# Shaping a nanobody interface with an Id-2-related protein

The target was a DNA-binding protein inhibitor Id-2-related protein, or possibly a single domain of it. The site under study combined a helical surface with neighbouring loops and offered acidic, polar and hydrophobic side chains.

Target sequence: MSYTPELVAELEVLRQFNLENLQEGLKVHHDASPATIAAFARLHAKGLITQADGGYLTSLGRDAAEQTQTLLTILGEAATA

Starting nanobody (VHH): QVQLVESGGGLVQAGGSLRLSCAASGFSIRTLAVAWFRRAPGKEREFVAAISASGRYTFYTDSVKGRFTISRDHAKNTVSLQMNSLRPEDTAVYYCATRSAKDNKNYWGQGTRVTVSA

Predicted starting complex, target first:
């Protein structure tokens, strides 16, 4: 298996950040699933976001989020419907 | 109401050029990746080219490399596809597409028809 549930959860968090306004951060809600809460913490540990429960994208985080968005656009999977 | 609109299609002789444009109505694509796809009669839609939100990364399917150039104009909030050295095989309806992170929806235009005569 090439993709773990953990990686998928991290990609989902990165997808949610607003690349148009980098001053608009995110915070994980305390009701979020344990998997989502853990994904924020892992992204922080990897240096992609500024706080364990969200904050802002770092420089590395911005590059990763942009590449994620581009990949999903290229795959175009939703438009096949 | 959000929508993508393609323009610039038409009839052109082989070897000619066209420039397609993709613009958003009701939202901004300034921070979104944009891709072009095409569908020839009787065939499935295929990927043509993509550009990242910043414009730093561009991607092309092999059959168009060196002939097509994707670019973005941040001031006009548009993405363009410059198509040079056109071949009859490039005849298709061309669609631009993006995926909005804000509402998690896929947006497609209605397409613009390109016909390349021999």
């Amino acid at each position: 298996m090439s993709y773990t549930p953990e990686l998928v959860a991290e990609l989902e968090v990165l997808r949610q950040f607003n690349l148009e306004n980098l001053q608009e951060g995110l915070k994980v809600h305390h009701d979020a699933s344990p998997a989502t809460i853990a994904a924020f913490a892992r992204l922080h540990a990897k240096g992609l976001i500024t706080q364990a429960d969200g904050g802002y994208l770092t420089s590395l985080g911005r590059d990763a989020a942009e590449q994620t968005q581009t990949l999903l656009t290229i795959l175009g999977e939703a438009a096949t419907a | 109401q959000v929508q993508l609109v393609e323009s610039g299609g038409g009839l052109v002789q082989a070897g000619g050029s066209l420039r397609l444009s993709c613009a958003a109505s009701g939202f901004s694509i300034r921070t979104l990746a944009v891709a072009w796809f095409r569908r020839a009669p009787g065939k499935e839609r295929e990927f043509v080219a993509a550009i990242s939100a910043s414009g730093r990364y561009t991607f092309y399917t092999d059959s168009v490399k060196g002939r097509f150039t994707i670019s973005r104009d941040h001031a006009k909030n548009t993405v363009s596809l410059q198509m040079n050295s056109l071949r009859p095989e490039d005849t298709a309806v061309y669609y631009c597409a993006t995926r909005s992170a804000k509402d998690n929806k896929n947006y497609w235009g209605q397409g613009t028809r390109v016909t390349v005569s021999a």

All structures and binding effects described here were computed, and none was measured. Residues are numbered sequentially along each chain, not by an antibody scheme. Each round was compared with the working design, meaning the best variant up to that point.

## CDR1 and the centre of the binding face

Round 1 made the substitution T31G in CDR1 and produced a large predicted gain. The starting nanobody could not be placed reliably on the target, whereas the variant settled with G31 just grazing target L19, E20 and Q69. Since glycine offered so little contact, the benefit probably came from removing an obstructing side chain or from allowing a backbone shape that other residues disfavor. T31G entered the working design.

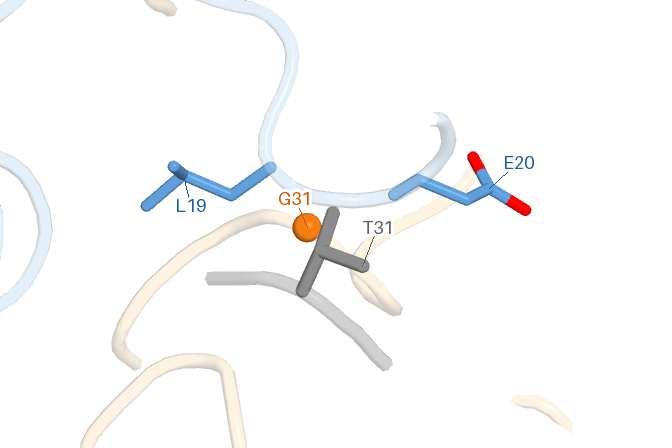
T31G is shown beside target L19 and E20, with the old side chain in gray, the new residue in orange and the target's residues in blue. Each close-up shows one of several predicted models, with close polar atoms joined by dashes; only those that persist from model to model count as bonds in the text.

Round 2 tried A50W in CDR2, and predicted affinity fell sharply. The binder's small A50 had rested against target I74, but with tryptophan no dependable binding arrangement emerged. A methyl group that already meets a hydrophobic partner probably leaves too little room for an indole ring. Alanine stayed.

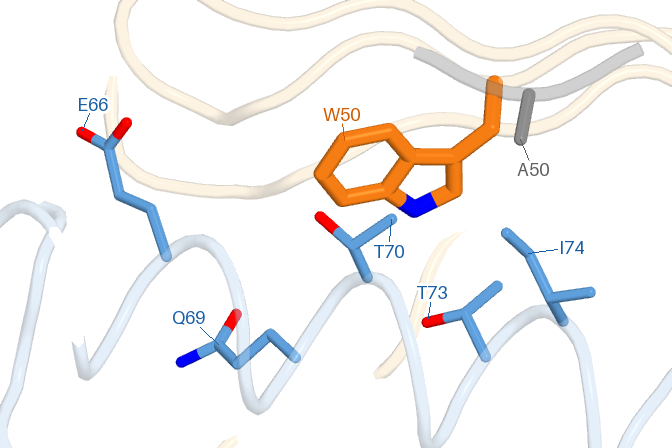
A50W is shown with target E66, Q69, T70, T73 and I74.

Round 3 paired A33H in CDR1 with Y57R in CDR2 and came out far behind in the prediction. Binder A33 had lain against target T70 and T73, and binder Y57 against target E66, while the variant had no reliable placement. Histidine may have crowded the helix, or arginine may have been a poor replacement for aromatic packing. Neither substitution was tested alone, and both were dropped.

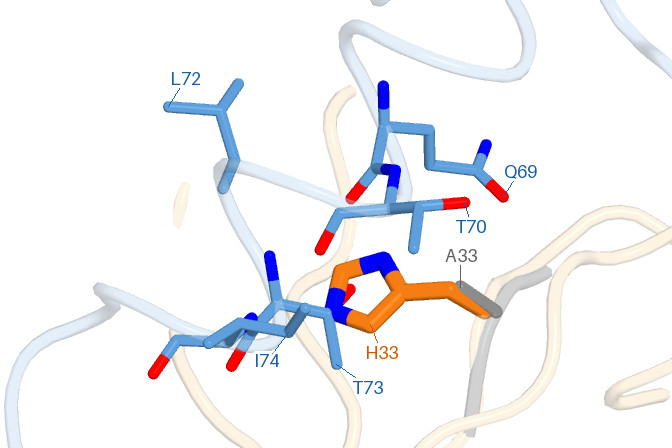
A33H is laid onto the earlier design's pose, with target Q69, T70, L72, T73 and I74.

Round 4 combined R30N in CDR1 with N106W in CDR3, leaving predicted affinity about level. Binder N30 still touched target E20 but lacked arginine's salt bridge to it. At binder position 106, asparagine had contacted target G76 and hydrogen-bonded to the backbone of E77. Tryptophan gave up that bond and spread across target L72, T73, G76 and E77. Broader packing may have offset the lost polar interactions, or both substitutions may have mattered little. The pair was not kept.

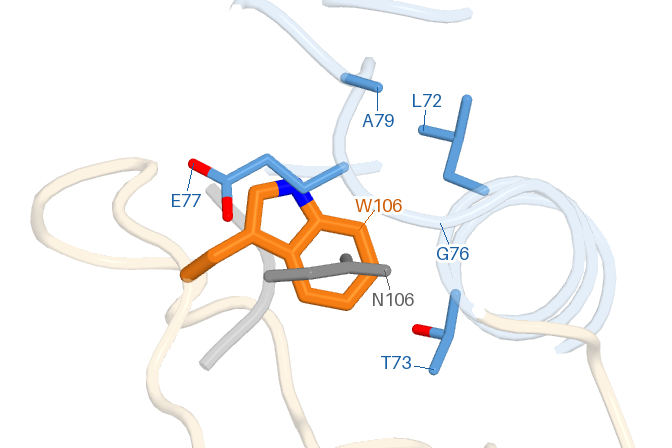
N106W is shown with target L72, T73, G76, E77 and A79.

In round 5, L32S in CDR1 together with A50W in CDR2 gave a large predicted loss. Binder L32 had made no consistent contact with the target, while A50 had met target I74, and the variant could not be positioned with confidence. A50W had done similar damage alone, so this round revealed little about L32S. Neither was carried forward.

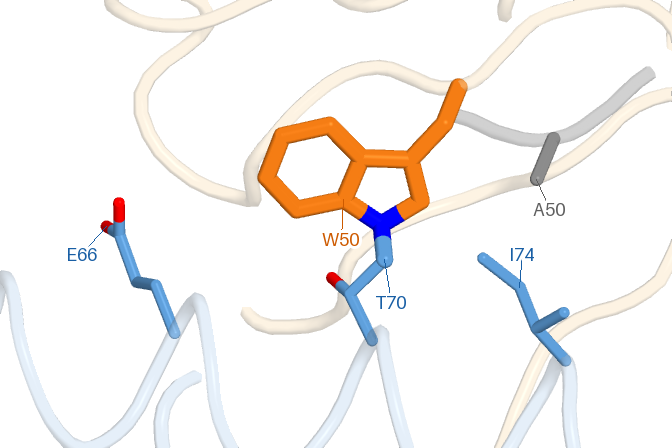
A50W is shown with target E66, T70 and I74.

## CDR3 beside target R15 and Q16

Round 6 introduced A101T in CDR3, and predicted affinity rose. The binder's backbone at this position kept its hydrogen bond to target R15, while threonine added contact with target Q16. Elsewhere, framework residue F37 came against target E77. A somewhat larger side chain apparently reached surface that alanine could not. A101T joined T31G in the working design.

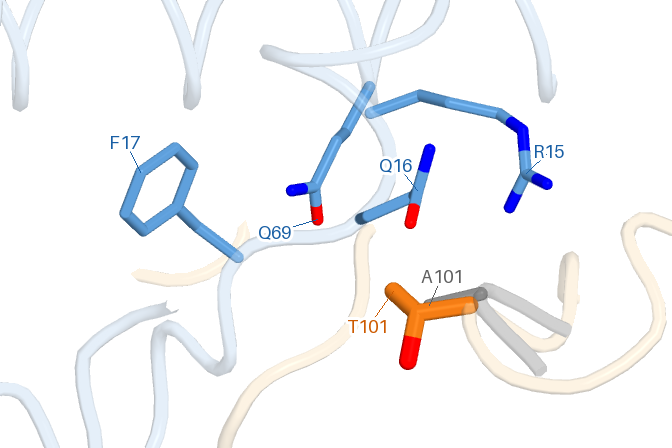
A101T is shown with target R15, Q16, F17 and Q69.

Round 7 changed the adjacent CDR3 residue with S100D, which was neutral in the prediction. Serine had only brushed target R15, and aspartate made no lasting contact at all. An acid near an arginine can form a salt bridge, but only if the side chains can reach each other in a suitable orientation. Serine was retained.

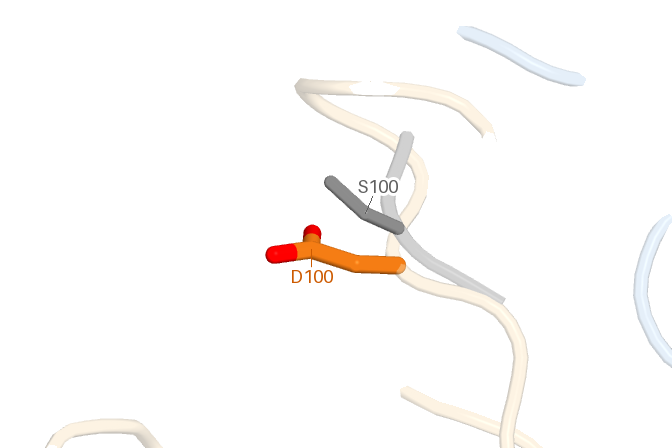
S100D is shown with no target residue close enough to be drawn.

Round 8 tried the longer acid, S100E, again with essentially no predicted change. Glutamate lost serine's faint contact with target R15 and found no stable partner. Binder N104 gained a hydrogen bond to target R15 and binder N106 gained contact with target E77, yet these additions brought no evident benefit. The working design kept S100.

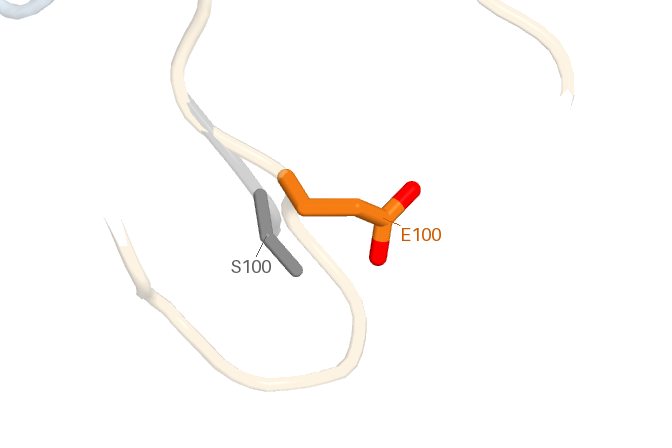
S100E is shown without target residues, as none lay close enough.

## CDR1 and CDR2 around target L19, E20 and E66

Round 9 placed an aromatic ring in CDR1 with G31F, which was expected to reduce affinity. Phenylalanine pressed against target L19 and E20, which glycine had only skimmed. However, the hydrogen bond from binder S28 to target E20 disappeared, as did the contact between binder F37 and target E77. The ring seemed to gain local packing at the expense of the wider fit, and it was not adopted.

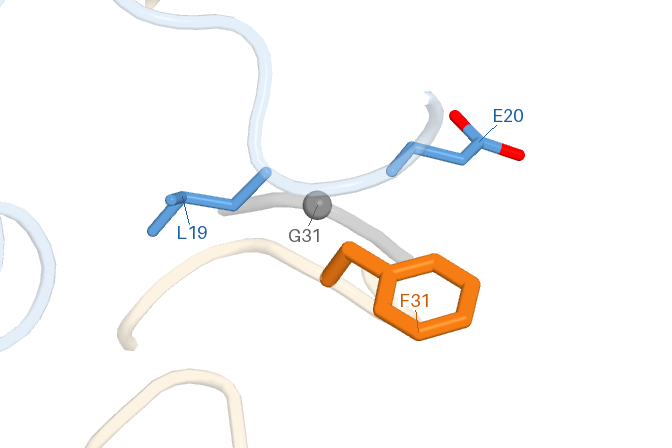
G31F is shown with target L19 and E20.

Round 10 tested G31K at the same position and brought a large predicted loss. Lysine lay more fully against target L19 and E20 than glycine had, and binder N106 picked up contact with target E77. No salt bridge to E20 appeared, despite the complementary charge. The contacts did not explain the size of the loss, though crowding or backbone strain was plausible. Glycine remained.

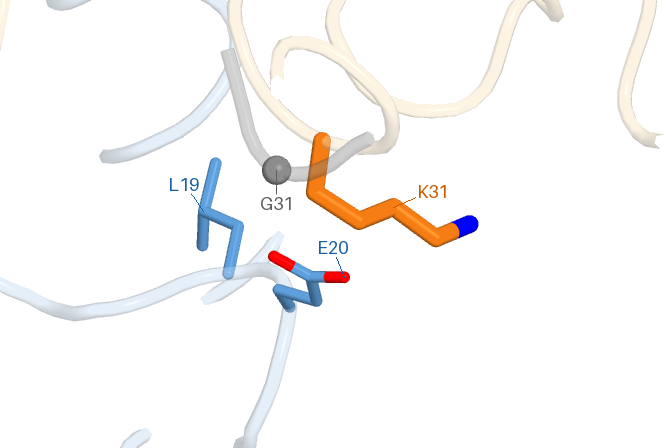
G31K is shown with target L19 and E20.

With S54Y in CDR2, round 11 finished about even in the prediction. Serine had hydrogen-bonded to target E66 through both its backbone and its side chain. Tyrosine kept the backbone bond, added a hydrogen bond to the backbone of target L19, and leaned on target L19, R62 and E66. The side-chain bond to E66 was lost, along with one from the backbone of binder A53. This looked like a balanced trade, and S54 stayed.

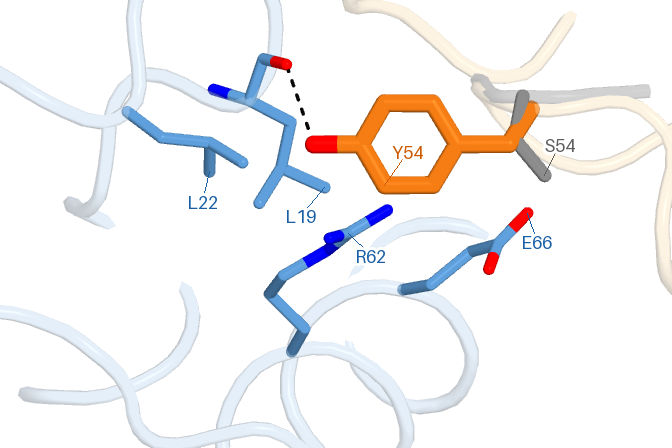
S54Y is shown with target L19, L22, R62 and E66.

Round 12 made G31Y in CDR1 and came out behind in the prediction. Like phenylalanine, tyrosine replaced glycine's light touch with packing against target L19 and E20. Meanwhile, binder S28 lost its hydrogen bond to target E20, and binder F37 and Y57 lost contact with target E77 and Q67, respectively. Such scattered losses suggested that bulk here shifted the whole nanobody. The substitution was discarded.

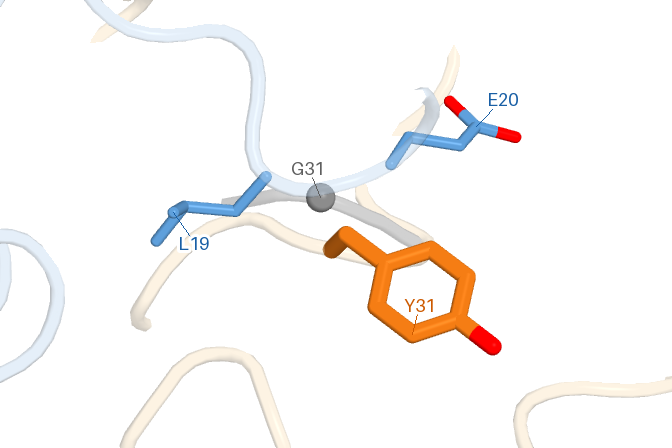
G31Y is shown with target L19 and E20.

## The CDR loops along the target's backbone and helix

Round 13 combined two CDR3 substitutions, T101N and N106M, for a predicted gain. Binder N101 preserved threonine's backbone hydrogen bond to target R15 and its contact with Q16, and added hydrogen bonds to the backbone of target Q16 and F17. Binder M106 covered target T73, G76 and E77, where asparagine had met only G76. Binder R99 also gained a hydrogen bond to the backbone of target L72.

An amide is well suited to pairing with exposed backbone, and flexible methionine can mould itself to a shallow surface. Either could have driven the improvement, since they were not tested separately. Both entered the working design.

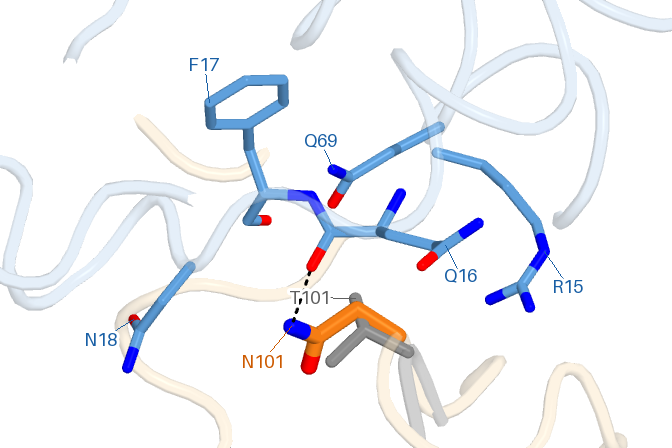
T101N is shown with target R15, Q16, F17, N18 and Q69.

Round 14 restored the original CDR1 residue with G31T, and predicted affinity dropped steeply. Threonine sat against target E20 alone, whereas glycine had lightly met target L19, E20 and Q69. That small difference hardly explained the loss, but the result agreed with round 1 and indicated that the CDR3 changes had not removed the preference for glycine. G31 was kept.

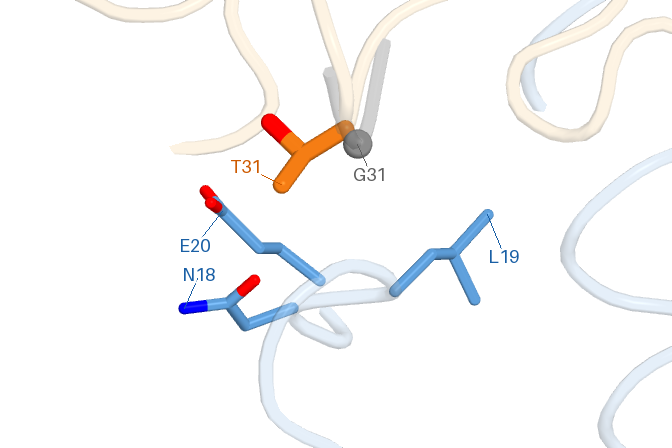
G31T is shown with target N18, L19 and E20.

Round 15 made the conservative CDR2 substitution S54T, and predicted affinity held steady. Threonine preserved both the backbone and side-chain hydrogen bonds to target E66 and added some packing against it. Its hydroxyl apparently did the same job as serine's, with little benefit from the extra methyl group. The working design was unchanged.

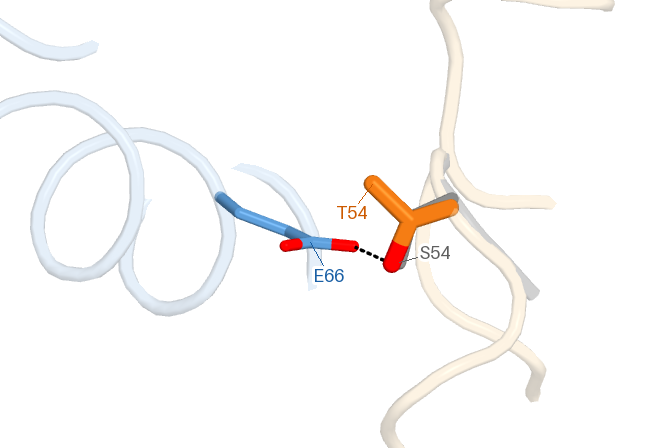
S54T is shown with target E66.

Round 16 joined S54Y in CDR2 with R99Y in CDR3, a pair expected to reduce affinity greatly. Binder Y54 behaved much as before, keeping its backbone bond to target E66, bonding to the backbone of L19 and contacting L19, L22 and E66. Binder Y99 retained arginine's packing against target L72 and T73 but lost its hydrogen bonds to the backbone of L72 and G76. Its own backbone bonded to target Q69 and T73 instead.

The changes spread further. Binder L32 and A33 gained contacts with target Q69, and binder A53 lost contact with target L19. Binder N101 gained a bond to the backbone of target R15 but lost its bond and packing with Q16. Because S54Y alone had been neutral in an earlier working design, R99Y was the likelier cause, although it was never isolated. Neither was kept.

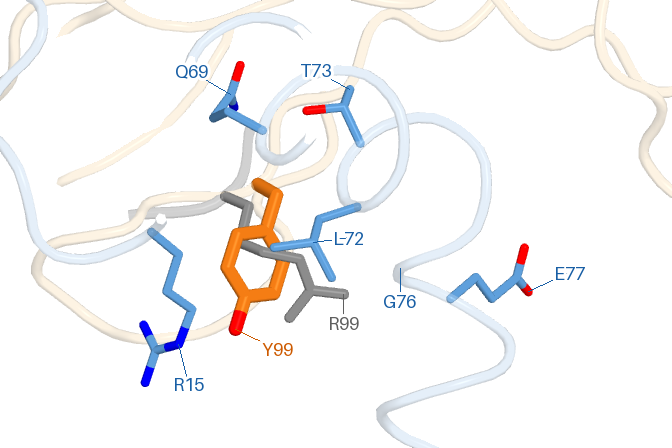
R99Y is shown with target R15, Q69, L72, T73, G76 and E77.

## The whole interface

The best design overall was the one from round 13, which differed from the start by T31G, A101N and N106M. It came out far ahead of the starting nanobody in the prediction, and its interface was modelled with moderate confidence.

Final nanobody: QVQLVESGGGLVQAGGSLRLSCAASGFSIRGLAVAWFRRAPGKEREFVAAISASGRYTFYTDSVKGRFTISRDHAKNTVSLQMNSLRPEDTAVYYCATRSNKDNKMYWGQGTRVTVSA

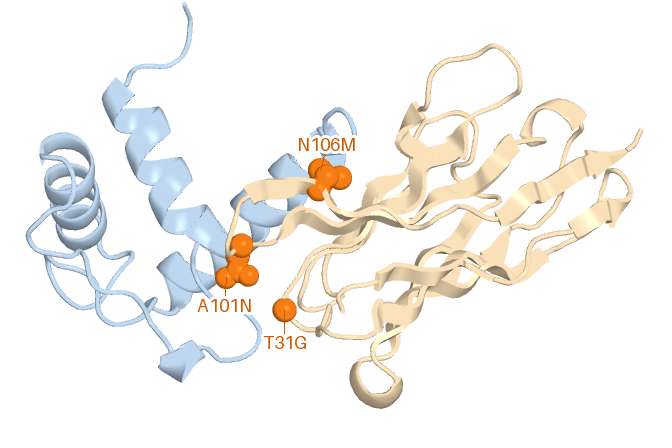
The whole final complex is shown with the target in pale blue, the binder in pale orange and the side chains that differ from the start as orange spheres.

The predictions favored a binder that met the target's acidic residues with polar and basic groups. In CDR2, S52, S54 and the backbone of A53 hydrogen-bonded to target E66, R56 formed salt bridges with target D63 and E66, and Y57 lay against target E66 and Q67. In CDR1, S28 and R30 engaged target E20. The helical patch of target T70, T73 and I74 was covered by the binder's small A33 and A50 and aromatic F47 and F59.

In CDR3, the predictions favored side chains able to bond to the target's backbone: arginine at 99 for target L72 and G76, and asparagine at 101 for target Q16 and F17. The latter was favored in combination with flexible, hydrophobic methionine at 106. Binder position 54 tolerated threonine or tyrosine and position 100 tolerated either acid, all without predicted benefit.

The clearest preference was for glycine at binder position 31, where threonine, lysine, phenylalanine and tyrosine all lowered predicted affinity. The predictions also argued against tryptophan at 50, the A33H and Y57R pair and, less certainly, tyrosine at 99. Across the series, they favored added contact only when it left the surrounding interface intact.